Interviewer: Which surface does this minibinder cover on staphylococcal superantigen-like 5, from Staphylococcus aureus?

The target is: SEHKAKYENVTKDIFDLRDYYSGASKELKNVTGYRYSKGGKHYLIFDKNRKFTRVQIFGKDIERFKARKNPGLDIFVVKEAENRNGTVFSYGGVTKKNQDAYYDYINAPRFQIKRDEGDGIATYGRVHYIYKEEISLKELDFKLRQYLIQNFDLYKKFPKDSKIKVIMKDGGYYTFELNKKLQTNRMSDVIDGRNIEKIEANIR

The starting binder is: MKKDDEWISLEPFKNGKIIFRITYVYYKGTYSKIIKDAKTGKEEVYPITKEQYEANKKSFLRKRFLR

The predicted pose of the binder on its target:
Amino acid sequence: SEHKAKYENVTKDIFDLRDYYSGASKELKNVTGYRYSKGGKHYLIFDKNRKFTRVQIFGKDIERFKARKNPGLDIFVVKEAENRNGTVFSYGGVTKKNQDAYYDYINAPRFQIKRDEGDGIATYGRVHYIYKEEISLKELDFKLRQYLIQNFDLYKKFPKDSKIKVIMKDGGYYTFELNKKLQTNRMSDVIDGRNIEKIEANIR
Amino acid sequence: MKKDDEWISLEPFKNGKIIFRITYVYYKGTYSKIIKDAKTGKEEVYPITKEQYEANKKSFLRKRFLR
């Protein structure tokens, strides 16, 4: 693939980013997480048919999921590691259960992808449907970058200061810097999907 | 219905300035081309076919994002 031409100035970090964000994700819906902590780190363990997923949680999730048993959770899983027993390790991505079936969207912000052509500015825009009232920054970041990899060649070259900006209806915003992985402690952050106003990607 | 809003905008530079914007729009079953003069703000709207819209979308998507 294009990564086989590694005699270019493409860094190992860019290859790692592309591999991570091109990988599979998995959603577990309406599952129970069992809390434990060890060595100053905090986790939820999910068991489905003897296949375990260990999710490290951060920030507000530490208090939010302090109970031993936490039913009614939705999990956006991206494999960070796997042990000999097949336990999948993931960071964050835990939300309260959303609607059971996601039959219809709850918000339709515009997603705008802007490209500086040198001789002008080209923009592609579309509606990006949101189905979750509570959605993690992990899920937003992962799905948006994967879309850009698949459709706009993100990470075929060094992305410089390329970024995604998620703009909220109250004027606040969240930025994903595309030259690095989403910070691990932000993978537990959640927002109200109903309050997303628009999403802008600037690809350099 | 959920995919009714889509657009492609082109803003070419002339002498370092944007002088007009061409926007190809899909909105609720209609396809349009909008030309906006950057100096006056005047817009001219032309109906276009689905085929014309898709050709411009395909042209935009074929270009690489990385220079």

Designer: It covers an exposed strand, which pairs with the binder's first strand, and a neighbouring patch that meets the binder's helix. Every structure and effect described here is computed from a model of the complex, not measured.

Interviewer: Should the first candidate, with Leu66Glu in the binder, bind worse than the start?

Designer: No, it is predicted to bind about the same. Neither side chain makes a steady target contact from this loop position, and Leu66 stays.

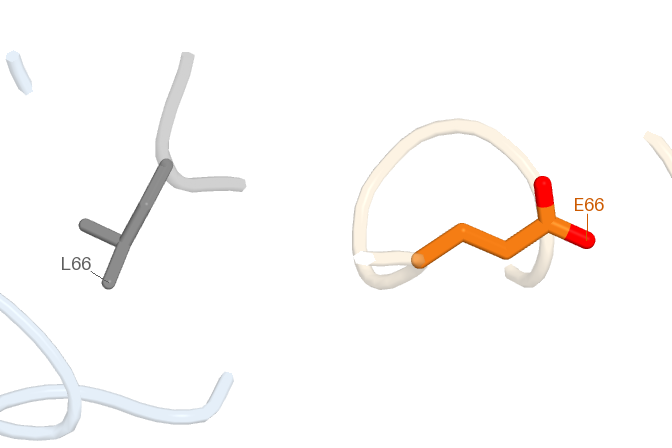
Leu66Glu, with the old side chain gray and the new one orange; target residues, blue in other close-ups, are too distant to be drawn. These views use one predicted model apiece and draw its polar contacts as dashes; the text counts only contacts that most of the models share.

Interviewer: Does binding survive Phe60Val, Leu61Thr and Leu66His intact?

Designer: Yes, predicted binding is about level. In the helix, Val60 keeps the target's Ala122 but gives up the ring's wider packing, while Thr61 touches target Tyr124 as well as Phe152. His66 has no steady partner. Losses and gains may cancel, and the start remains the best design so far.

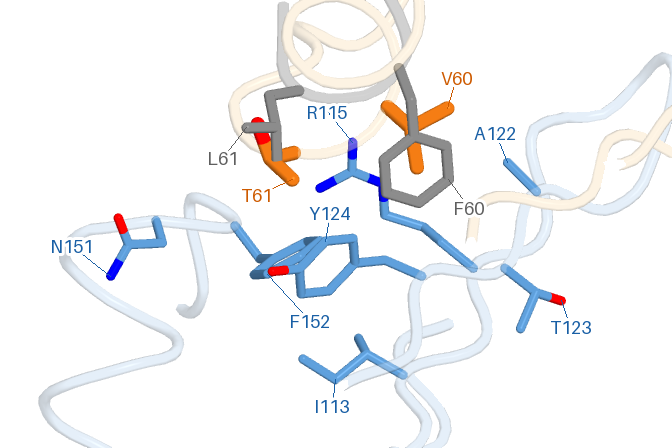
Phe60Val and Leu61Thr near target Arg115, Ala122, Tyr124 and Phe152.

Interviewer: What happens with Glu11Gln, Lys14Glu and Arg64Tyr?

Designer: Predicted binding goes up. In the helix, Arg64 only grazes the target, whereas Tyr64 packs against target Glu117 and Ala122 and makes a backbone hydrogen bond to Arg115. Gln11 keeps the backbone pairing with target Ile121, and loop position 14 stays free. Tyrosine is a plausible contributor, though this candidate cannot separate the three. All are carried forward.

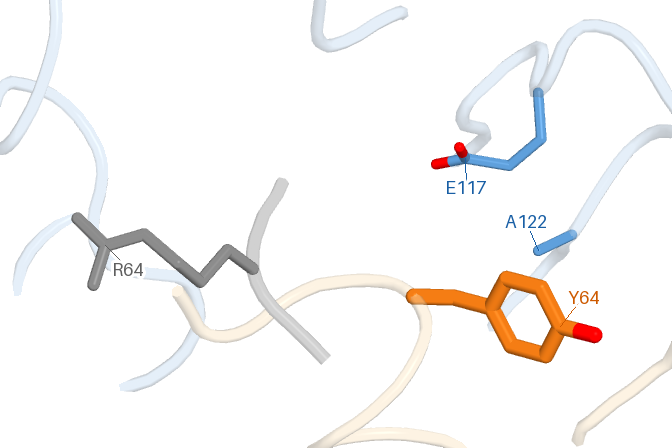
Arg64Tyr beside target Glu117 and Ala122.

Interviewer: Does Asp5Ile disrupt association with the target?

Designer: No, the model favors it, and it is kept. Both residues only brush target Arg126 and Val127, with isoleucine also near Arg110, so contacts explain little. Isoleucine may suit the binder's strand better, since aspartate is a poor strand former.

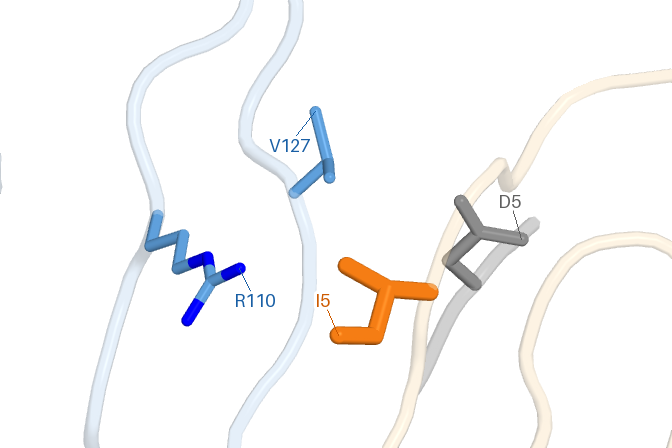
Asp5Ile near target Arg110 and Val127.

Interviewer: Should Ile5Glu bind worse than the best design so far?

Designer: No, the prediction is about the same, and Ile5 stays. Glu5 trades those glancing contacts for a backbone hydrogen bond with target Val127. Negative charge is tolerated, which suggests that aspartate's drawback lies in its shape or backbone preference.

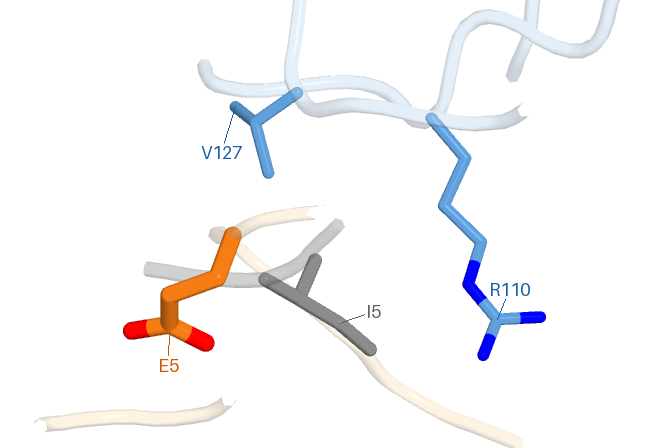
Ile5Glu near target Arg110 and Val127.

Interviewer: Does binding come through Tyr64Phe intact?

Designer: No, it weakens in the model, so Tyr64 stays. Phenylalanine retains the contacts with target Arg115 and Ala122 but loses Glu117. Only the hydroxyl is removed, so that polar tip probably helps the ring sit against the acidic side chain.

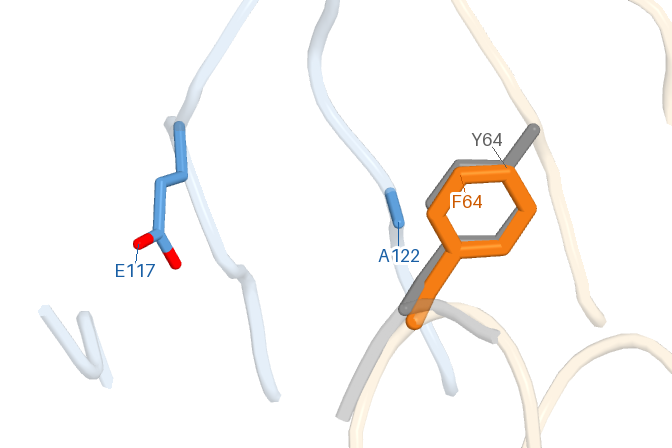
Tyr64Phe beside target Glu117 and Ala122.

Interviewer: What do Trp7Tyr, Gly29Asp and Lys63Leu do to binding?

Designer: It is expected to stay put, and none is kept. On the strand, Tyr7 preserves tryptophan's packing against target Arg110, Gln112 and Gly125. It loses Arg126 but hydrogen bonds to Arg110 and Gln112, perhaps in compensation. Binder Asp29 makes no steady contact, and Leu63 just skims target Arg115.

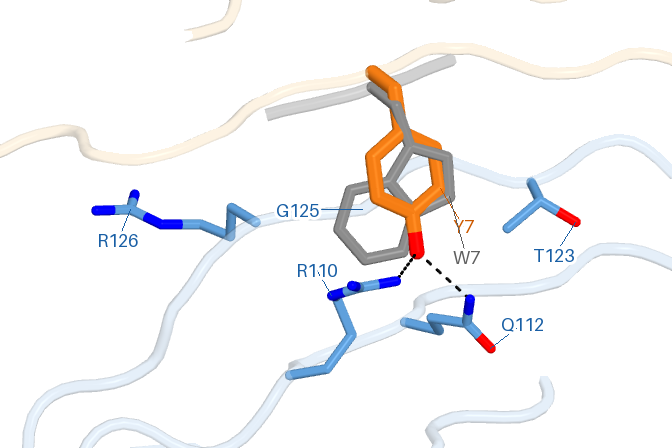
Trp7Tyr among target Arg110, Gln112, Gly125 and Arg126.

Interviewer: Does Phe65Tyr disrupt association?

Designer: Yes, predicted association is weaker, so Phe65 stays. This helix residue nestles among target Ile113, Lys114, Arg115, Ala122, Thr123 and Phe152. Tyrosine hydrogen bonds to the target backbone but no longer packs against Lys114, Ala122 or Thr123. The new bonds apparently cannot repay the lost fit and the cost of burying a hydroxyl.

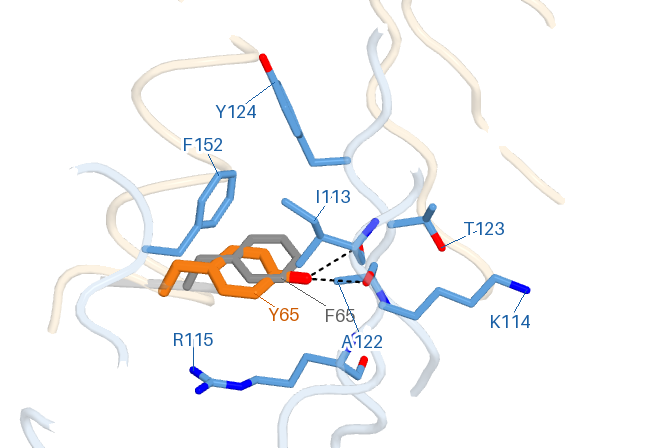
Phe65Tyr among target Ile113, Arg115, Ala122 and Phe152.

Interviewer: Should the candidate with Trp7Leu, Leu10Ile and Arg67Asp bind worse?

Designer: Yes, far worse by prediction, and it is dropped. The model cannot place this binder reliably, so its contacts are unknown. At stake are Trp7's broad packing, Leu10's contact with target Ala122 and Arg67's salt bridge to target Glu117. Losing the aromatic ring may matter, but no single substitution can be blamed.

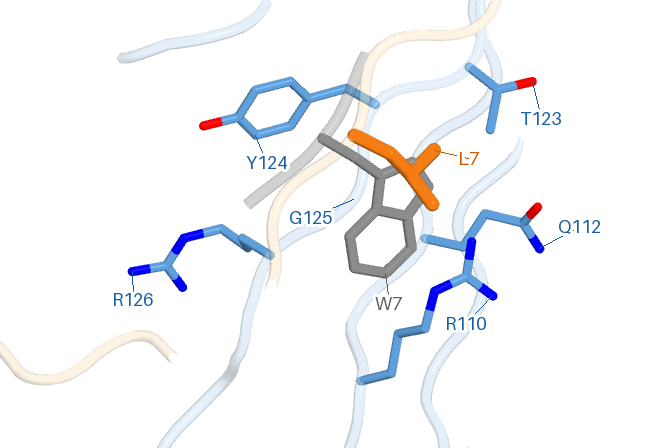
Trp7Leu with target Arg110, Gln112, Gly125 and Arg126.

Interviewer: Does binding survive Phe65Trp intact?

Designer: No, computed binding falls sharply, and Phe65 stays. Tryptophan reaches target Ile203 but loses Ala122, Thr123 and the backbone bond to Arg115. Binder Leu61 and Leu66 also come away from target Phe152. The larger ring seems to unseat its neighbours, suggesting a site sized for phenylalanine.

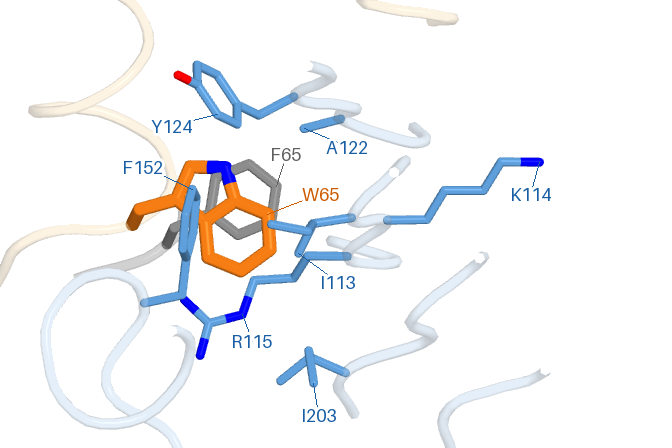
Phe65Trp among target Ile113, Arg115, Phe152 and Ile203.

Interviewer: What happens with Lys2Leu?

Designer: Predicted binding holds steady, and Lys2 stays. In this loop, lysine only grazes target Tyr129 and leucine finds no lasting partner, so there seems little to lose.

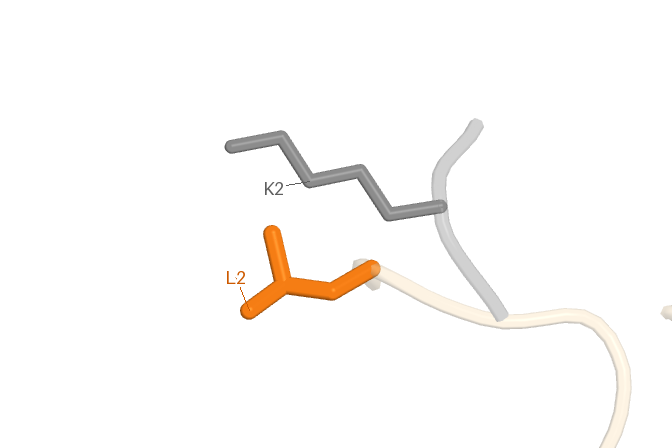
Lys2Leu, with no target residue close enough to be drawn.

Interviewer: Does Arg67Ile disturb association?

Designer: No, modelled association is about unchanged, and Arg67 stays. At the binder's end, arginine forms a salt bridge with target Glu117 but also lies near the positive Arg115. Isoleucine gives up both attraction and repulsion and rests against target Phe152 and Asp153, plausibly an even trade.

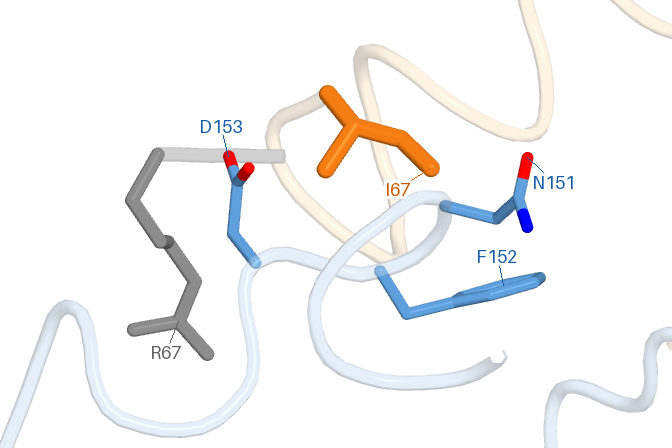
Arg67Ile near target Asn151, Phe152 and Asp153.

Interviewer: Should Asp4Val bind worse than the best design so far?

Designer: Yes, it is predicted to be worse, so Asp4 stays. Just before the strand, aspartate makes a backbone hydrogen bond to target Tyr129. Valine loses it and only brushes target Arg110 and Val127. Nearby binder residues gain backbone bonds, so the loop may be rearranging to no net benefit.

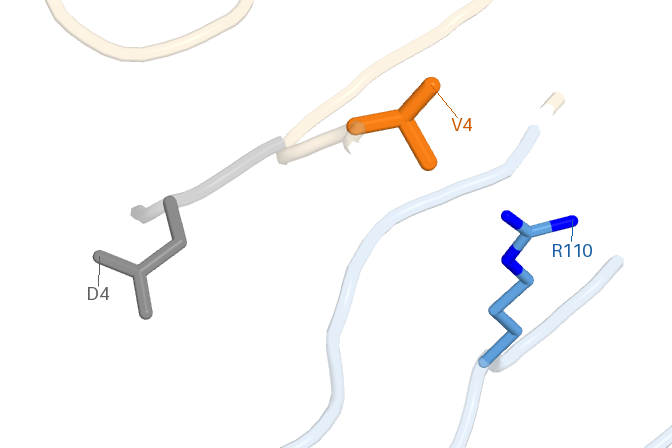
Asp4Val near target Arg110.

Interviewer: Does binding withstand Glu6Tyr, Phe60Arg and Leu61Gln?

Designer: No, predicted binding is far weaker, with no dependable arrangement of the complex, and all three are dropped. Beforehand, Glu6 hydrogen bonds to target Tyr124, while Phe60 and Leu61 cover target Ala122, Thr123, Tyr124 and Phe152. Valine and threonine are tolerated at 60 and 61, so the trouble may be longer polar side chains there, the change at 6, or both.

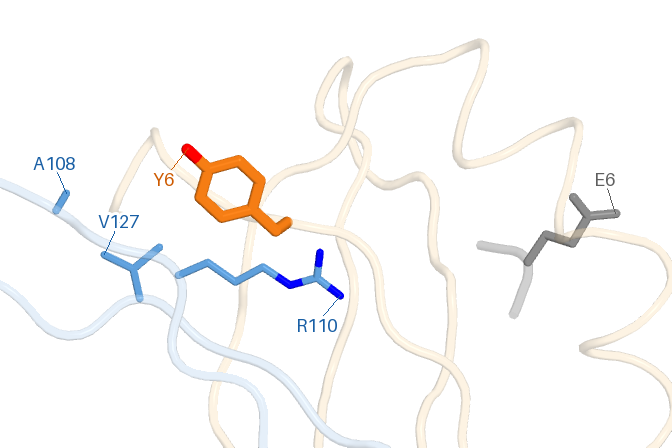
Glu6Tyr with target Ala108, Arg110 and Val127.

Interviewer: What happens to binding with Phe13Lys?

Designer: It is predicted to rise, and the substitution is kept. Lysine preserves this loop's backbone bond to target Asp119 and its packing along Asp119, Gly120 and Ile121, and adds a salt bridge to Asp116. Its long carbon chain seems to stand in for the ring while its charge complements an acidic patch.

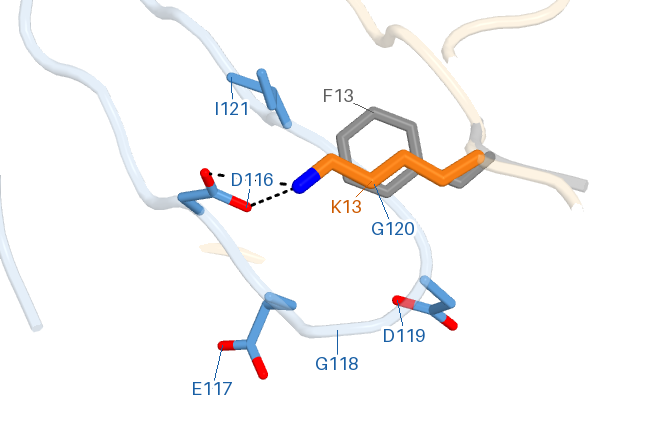
Phe13Lys beside target Asp116, Asp119, Gly120 and Ile121.

Interviewer: Does Ile5Asp disrupt association?

Designer: Probably, though the predicted loss is uncertain, and Ile5 stays. Both side chains hardly reach the target, but binder Lys2 loses its hold on target Tyr129. That would fit aspartate unsettling the start of the strand.

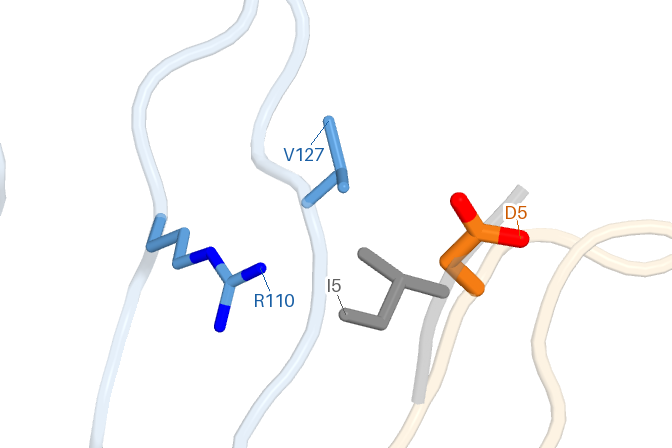
Ile5Asp near target Arg110 and Val127.

Interviewer: Which design is best overall?

Designer: The one carrying Asp5Ile, Glu11Gln, Phe13Lys, Lys14Glu and Arg64Tyr, which is predicted to bind far better than the start, with a confidently modelled interface.

Its sequence is: MKKDIEWISLQPKENGKIIFRITYVYYKGTYSKIIKDAKTGKEEVYPITKEQYEANKKSFLRKYFLR

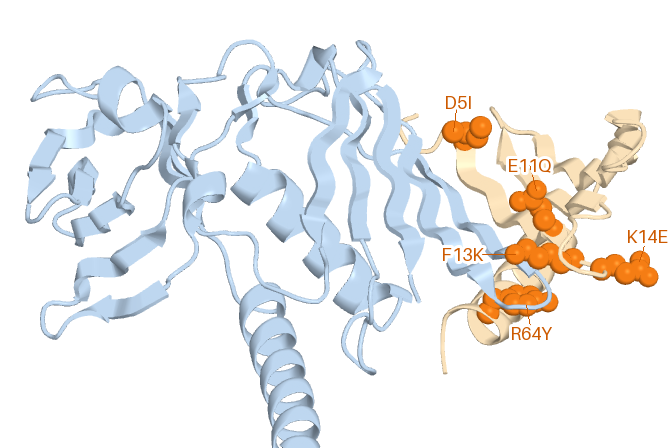
The final complex, with the target pale blue, the binder pale orange and side chains that differ from the start as orange spheres.

Interviewer: What does this target want from a binder?

Designer: The predictions favor a strand whose positions 7, 9 and 11 pair with the backbone of target Gly125, Thr123 and Ile121. Along that stretch of the binder, they favor aspartate over valine at 4, isoleucine or glutamate over aspartate at 5, probably an aromatic ring at 7, and lysine at 13 facing target Asp116.

On the helix, they favor tyrosine at 64 against target Glu117 and phenylalanine at 65 among target Ile113, Arg115 and Phe152. Binder positions 2, 66 and 67 look more forgiving. The predictions argue against removing the hydroxyl at 64, adding a hydroxyl or bulk at 65 and, less certainly, putting long polar side chains at 60 and 61.